The starting design is a 120-residue nanobody that rests all three CDR loops against the strands of its target, a DUF2185 domain-containing protein from Bacteroidales.

Target: MKLKEEQKNKSVLTTSYVLTNGSPVTFVLYDEDGDWQLFGEEDVTDDEDAYLVSVDEILEMEPALRKLPDLQPGQAATREKDSTRWFIVEEEK

Starting nanobody: EVQLVESGGGLVQPGGSLTLSCAASGSSGPIQYMAWYRQAPGKKRELVAGIYIRGSTDYMDSVKGRFTISRDNAKNSVYLQMNSLRAEDTAVYYCAAEQISGRLTAERYWGQGTLVTVSS

Folding the sequences together gives this model.
């Protein structure tokens, strides 16, 4: 699944650092349940830092996500904050 | 553990208005996403309107300009103001909520539904 091909109104999880502080999204997880988690470089240790937004909103806020490759459930992708080149990684179980 | 209670459905003439309300309980904080879905007989359940905790909204095309979603975070409540109602708006309307759990996962909850009938 590519994030840009997802339903525009589907909820995705991200952080206050991305939404409020303008931190670039550098890590994307397409989890085993088919849900999206999007993080910047900041450590997330508390649910209070996590927020739901629409696919449409996060794609507008972080254009680099339009270059995200096709991910299978349980796969993640990472990039350097100044690059639109994503590298697929696996989430360790 | 989140419970949703809808109200405000009923019978209305074409061109009329209704306000749907939904209150959430069982959450320690404001709900991240609240929405209204509807389902007419023989049709798939479809998103009508949704609103995020930060205020961003989404509407299905056929209701834009006629319906307005709003929320009260202090009451964990969502409202759907439905104006200029048409016969095709007849459906059971369901309140939905999405909330983040302690493992950074989203869980979805549904209300029991409230019937809206638009007929002369």
């Amino acid at each position: 699944m590519k994030l840009k091909e997802e339903q525009k109104n589907k909820s995705v999880l991200t952080t206050s650092y991305v939404l409020t502080n303008g931190s670039p999204v550098t890590f994307v997880l397409y989890d085993e349940d088919g849900d999206w988690q999007l993080f910047g470089e900041e450590d997330v240790t508390d649910d209070e830092d996590a927020y739901l937004v629409s696919v449409d909103e996060i794609l507008e806020m972080e254009p680099a996500l339009r270059k995200l490759p096709d991910l299978q459930p349980g796969q993640a992708a990472t990039r350097e904050k100044d690059s639109t080149r994503w590298f697929i990684v696996e989430e360790e179980k | 553990e989140v419970q949703l209670v809808e109200s405000g459905g009923g019978l209305v003439q074409p061109g009329g208005s209704l306000t749907l309300s939904c209150a959430a309980s069982g959450s320690s904080g404001p709900i991240q996403y609240m929405a209204w879905y509807r389902q007419a007989p023989g049709k798939k359940r479809e998103l009508v309107a949704g609103i995020y905790i930060r205020g961003s909204t989404d509407y299905m095309d056929s209701v834009k300009g006629r319906f307005t979603i709003s929320r009260d975070n202090a009451k964990n409540s969502v409202y759907l103001q439905m104006n200029s109602l048409r016969a095709e708006d007849t459906a059971v309307y369901y309140c939905a909520a999405e909330q983040i759990s302690g493992r950074l996962t989203a869980e979805r909850y549904w209300g029991q539904g409230t019937l809206v009938t638009v007929s002369s």

Nothing here is measured: every structure and effect is a computed prediction.

The interface centres on target strand residues A50 to S54 and on target S11. The nanobody's Q32, Y52, I53, R54, I100 and A106 lie along that strand, while its Y52 and E98 hydrogen-bond to the serine. Each step mutates the template, the best nanobody so far.

## Step 1: Y33R

The binder is altered by Y33R, replacing a CDR1 tyrosine that only grazes target N9 and S11. Its predicted grip tightens, and this becomes the template. The arginine hydrogen-bonds to the backbone of target N9, probably anchoring that loop.

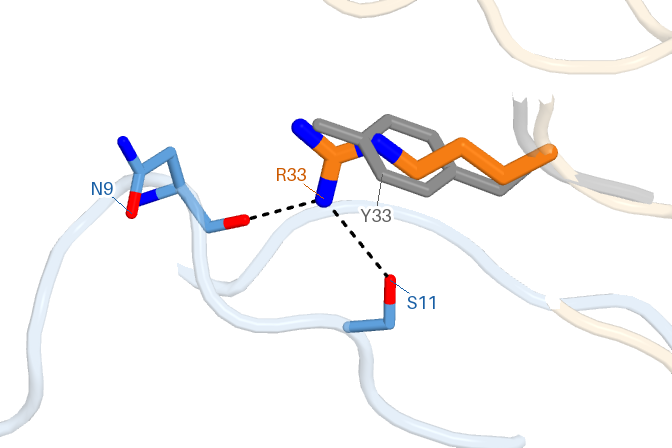
Y33R beside target N9 and S11, with the old side chain gray, the new one orange and the target blue. Dashes in these pictures mark polar contacts in a single prediction; some don't hold up in repeat predictions, and the text doesn't count them.

## Step 2: R33Y and A106R

R33Y removes the arginine bonded to target N9, and A106R replaces a CDR3 alanine resting on target L52. The model suggests that the pair hinders recognition, so the template stays. R106 hydrogen-bonds to target S11 and W36 and meets V12 and D35, but binder Y52 loses its bond to that serine. The new contacts apparently fail to repay the lost ones.

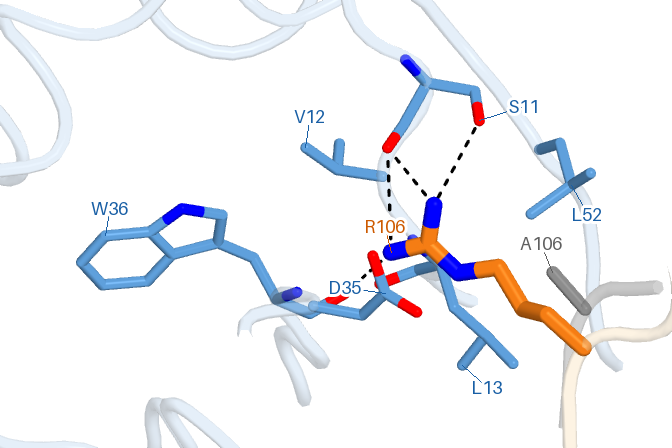
A106R with target S11, V12, D35, W36 and L52.

## Step 3: I100P

I100P changes the CDR3 isoleucine nestled among target L13, A50, Y51 and L52. From what the model says, it likely diminishes binding greatly, and it is dropped. No reliable pose emerges. Proline probably covers this hydrophobic patch poorly and may distort the loop.

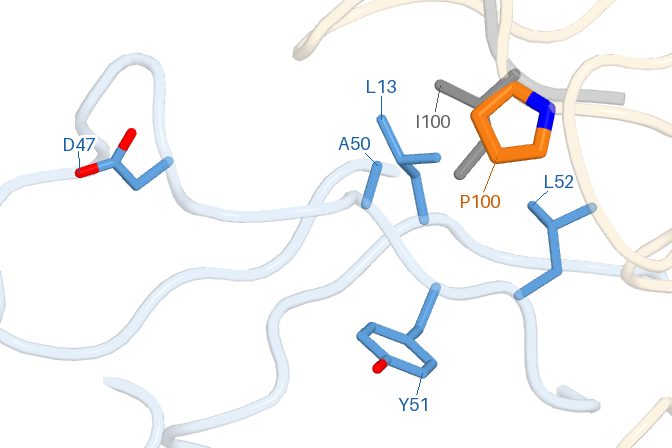
I100P with target L13, A50, Y51 and L52.

## Step 4: I100W and G102K

I100W enlarges the side chain on that same patch, and G102K replaces a glycine that brushes target D47. The predicted grip loosens sharply, and neither is kept. The model cannot place the binder with confidence. Tryptophan may be too bulky, though the lysine could also contribute.

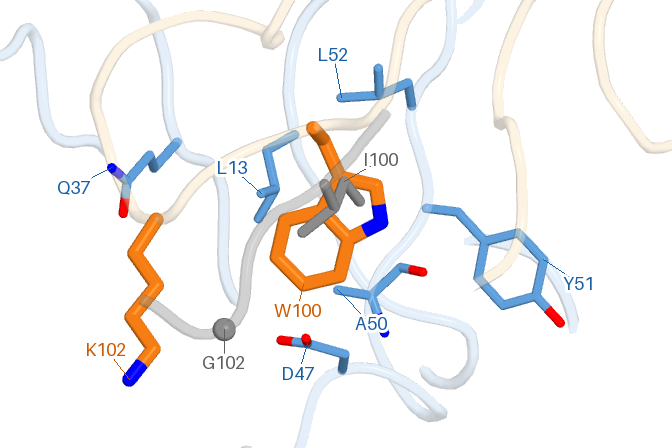
I100W and G102K laid onto the template's pose, near target L13, D47, Y51 and L52.

## Step 5: S101N

S101N changes a CDR3 serine at the fringe of target D47. The model suggests little effect on recognition, and the template stays. The asparagine finds no lasting partner, as suits a peripheral position.

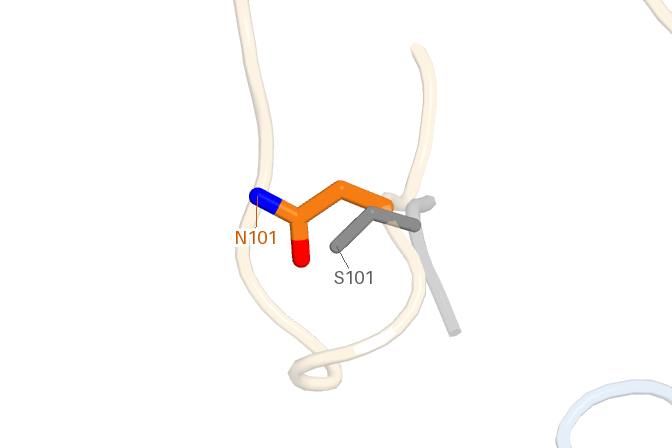
S101N, with no target residue close enough to draw.

## Step 6: Q32L and G102E

Q32L replaces a CDR1 glutamine that lies against target Y51 and L52 and bonds to the latter's backbone, while G102E puts an acid near target D47. Predicted binding falls steeply, and both are discarded. There is no dependable pose to inspect, but leucine cannot make that hydrogen bond, and glutamate may repel the aspartate.

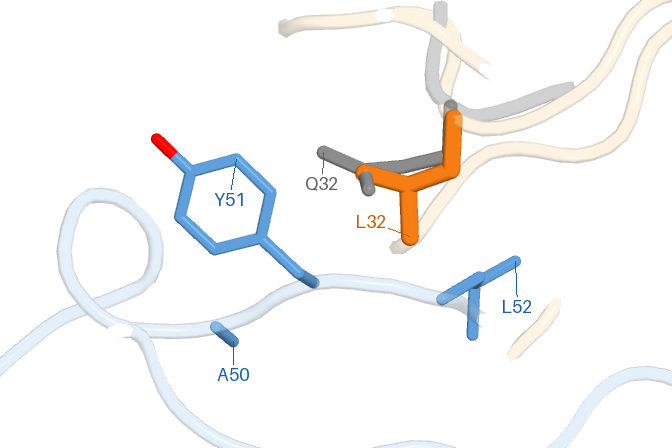
Q32L laid onto the template's pose, beside target A50, Y51 and L52.

## Step 7: D58H and E98W

The binder takes D58H, where CDR2 skims target N9, and E98W, where CDR3 bonds to target S11. Its modelled grip becomes far looser, so the template stands. The pose is uncertain. I suspect the large ring disrupts the polar cluster around the serine, although the histidine is never tested alone.

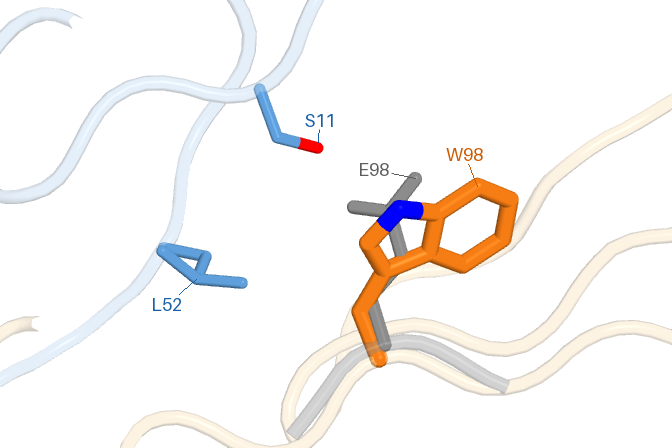
E98W laid onto the template's pose, beside target S11 and L52.

## Step 8: G102S

G102S adds a small side chain where glycine scarcely reaches target D47. The model suggests recognition is about the same, and the glycine stays. The serine makes no persistent contact, and the loop evidently does not require glycine here.

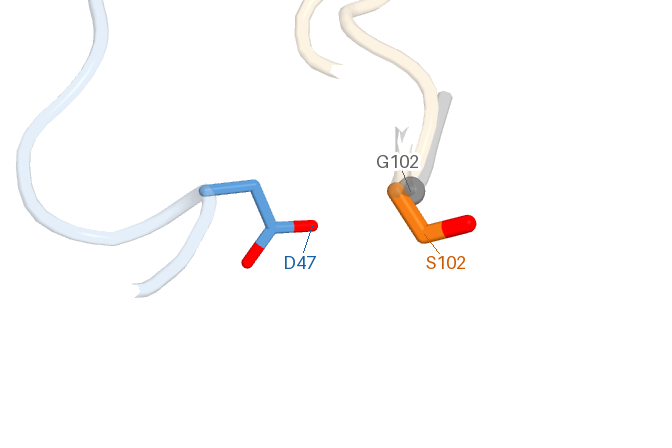
G102S near target D47.

## Step 9: L104T

L104T shortens a CDR3 leucine in light contact with target L13, Q37, F39, V44, D47 and A50. According to the model, it likely diminishes binding, and it is not kept. T104 meets target Q37 and bonds to it through its own backbone, while binder R103 bonds to the backbone of target V44. Even loose hydrophobic cover may be worth more here than these bonds.

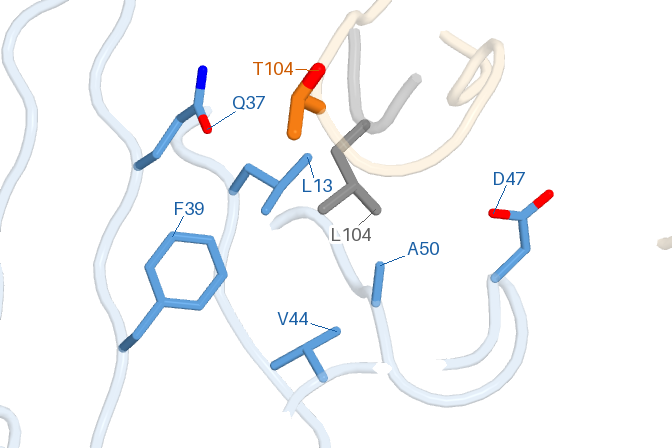
L104T among target L13, Q37, F39 and V44.

## Step 10: R54N and I100N

R54N shortens the CDR2 arginine lying on target L19 and Y51, and I100N puts an amide on the patch around target L13 and L52. The predicted grip is greatly weakened, and both are dropped. No convincing pose remains, plausibly because two nonpolar contacts suffer at once.

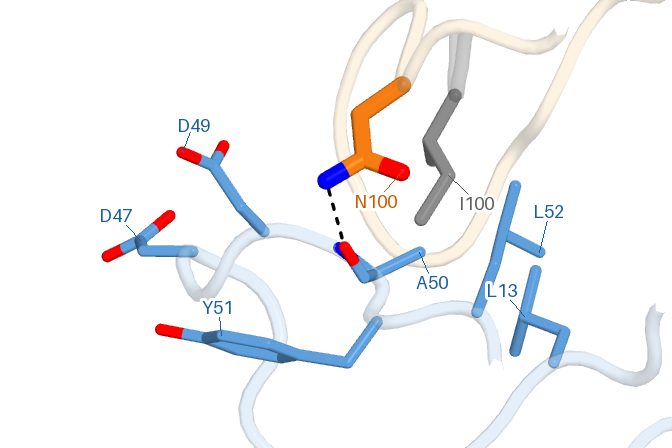
I100N with target L13, A50, Y51 and L52.

## Step 11: E98D

E98D trims one methylene from the glutamate bonded to target S11. The model suggests this hinders recognition, so glutamate stays. Aspartate only grazes target S11 and L52, and binder R33 loses its bond to target N9. With charge unchanged, reach seems to be what matters.

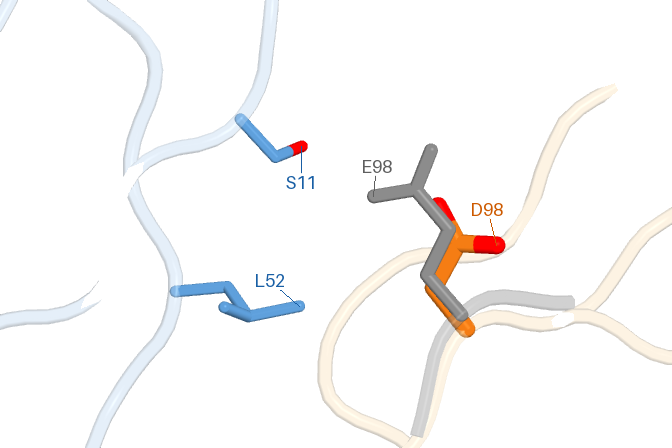
E98D beside target S11 and L52.

## Step 12: R33N and R54M

R33N and R54M replace the arginines that contact target N9 and target L19 and Y51, respectively. Computed binding drops a long way, and the template is unchanged. N33 loses the backbone bond, and M54 keeps only target Y51. Both losses may count, and a bond gained between binder S56 and target E57 does not offset them.

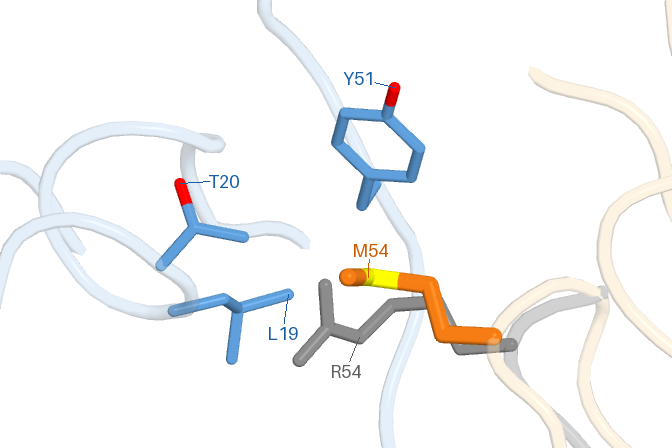
R54M with target L19, T20 and Y51.

## Step 13: R54L and I100V

The binder receives R54L, over target L19 and Y51, and I100V, over target L13 and A50 to L52. Its predicted grip slackens markedly, and neither is retained. Leucine misses target L19, and valine misses target A50 and Y51. Although binder Y52 and S56 gain hydrogen bonds, the shorter side chains seem unable to span their sites.

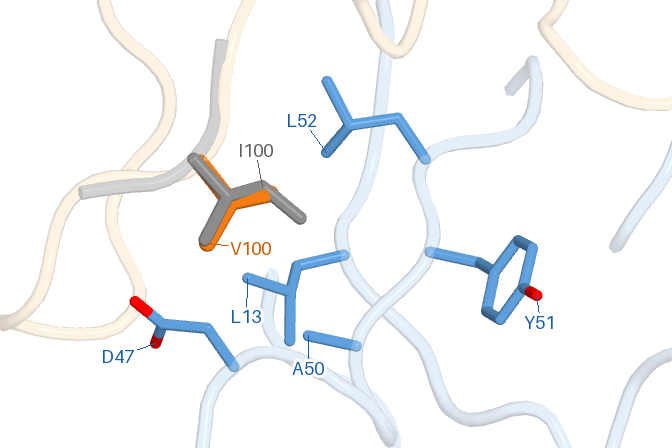
I100V with target L13, A50, Y51 and L52.

## Step 14: Y52V and R54L

Y52V removes a CDR2 tyrosine that bonds to target S11 and lies along target L52 to S54, while R54L again alters the contact with target L19 and Y51. The model suggests severely hindered recognition, and the pair is discarded. The binder has no trustworthy placement. Valine lacks both ring and hydroxyl, which probably compounds the loss of the arginine.

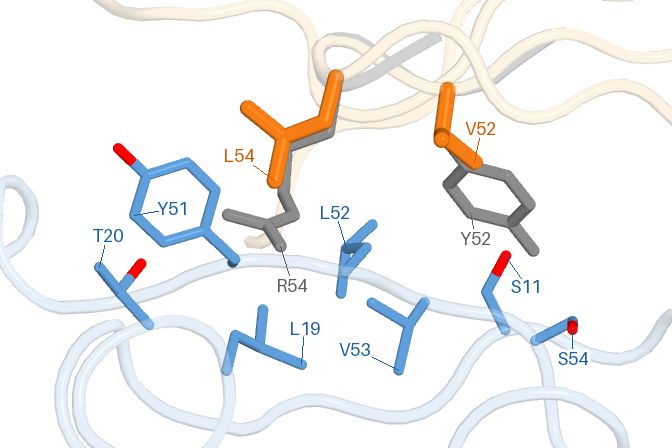
Y52V and R54L laid onto the template's pose, near target S11, L19 and Y51 to S54.

## Step 15: R33Y and S101G

R33Y replaces the arginine bonded to target N9, and S101G removes a side chain that skims target D47. By the model's account, they likely diminish binding, so the template stays. Tyrosine merely brushes target S11, and glycine holds no contact. The lost backbone bond is the likelier cause, in keeping with step 1.

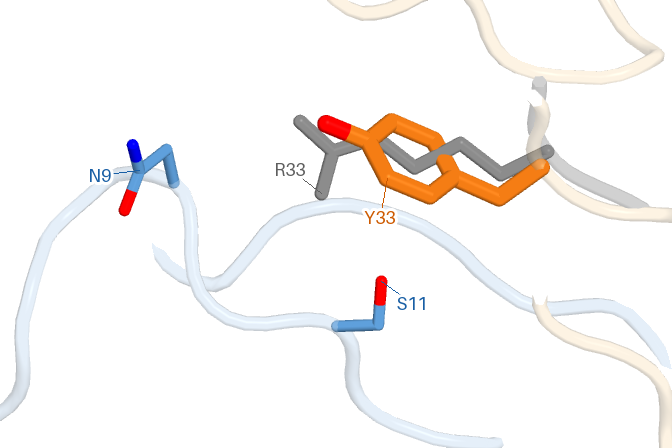
R33Y beside target N9 and S11.

## Step 16: S101G and A106I

S101G, near target D47, now comes with A106I, which enlarges the alanine on target L52. The predicted grip tightens greatly, and both enter the template. I106 touches target D35 as well as L52, binder L104 settles onto target L13 and F39, and binder R108 forms a salt bridge with target D35. Isoleucine plausibly fills spare room, while G101, without a stable contact itself, may help the loop adjust. Neither is tested alone.

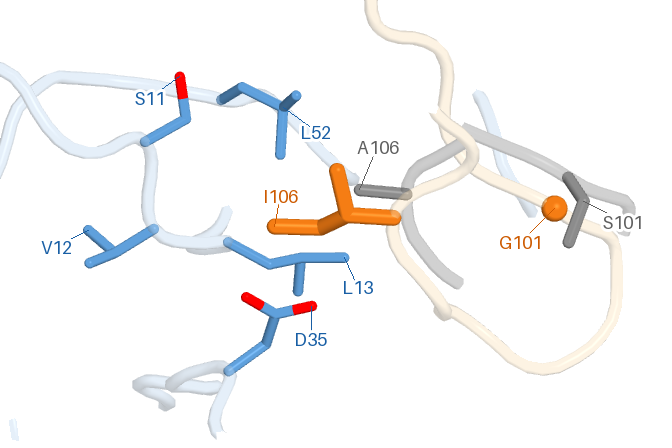
A106I and S101G with target S11, V12, L13, D35 and L52.

## Step 17: R54N

R54N alone replaces the arginine across target L19 and Y51. The model suggests it hinders recognition, and arginine stays. Asparagine holds no steady contact, and binder I53 loses target Y51, although binder D58 now meets target N9. The arginine's long side chain probably helps seat this part of CDR2.

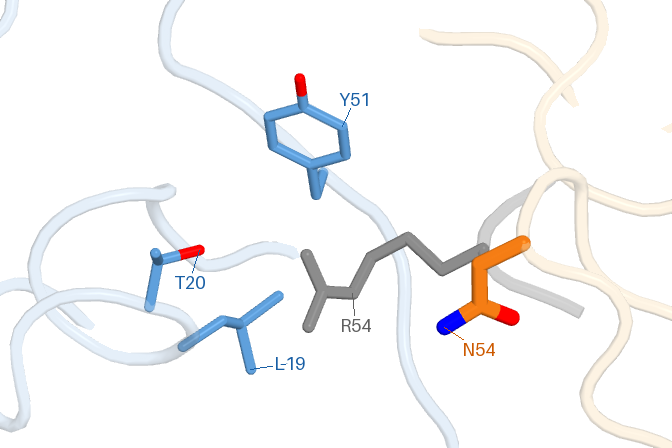
R54N with target L19, T20 and Y51.

## What the target wants

The best design is the template from step 16, carrying Y33R, S101G and A106I. It is predicted to bind far better than the start, with a confidently modelled interface.

Final nanobody: EVQLVESGGGLVQPGGSLTLSCAASGSSGPIQRMAWYRQAPGKKRELVAGIYIRGSTDYMDSVKGRFTISRDNAKNSVYLQMNSLRAEDTAVYYCAAEQIGGRLTIERYWGQGTLVTVSS

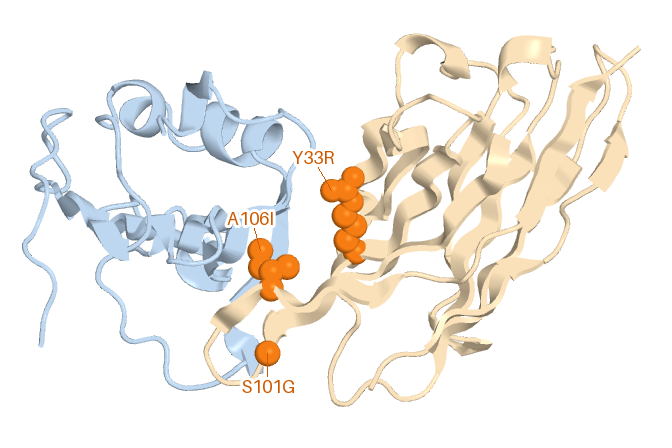
The final complex, with the target pale blue, the binder pale orange and the side chains changed by Y33R, S101G and A106I as orange spheres.

The predictions favor well-fitted aliphatic side chains in CDR3: I100 on target L13 and A50 to L52, L104 on target L13 and F39, and I106 on target D35 and L52, with binder R108 pairing with that aspartate. They also favor polar groups with enough reach. Binder Q32 bonds to the backbone of target L52, binder R33 to that of target N9, and binder R33, Y52 and E98 converge on target S11. In CDR2, I53 rests on target Y51, and R54 extends to target L19 as no replacement is seen to do.

Binder positions 101 and 102 tolerate the small, neutral residues tried. The predictions argue against shortening binder R54 or E98, reshaping I100, or trading the leucine at 104 for a smaller polar residue, even when new hydrogen bonds come with it.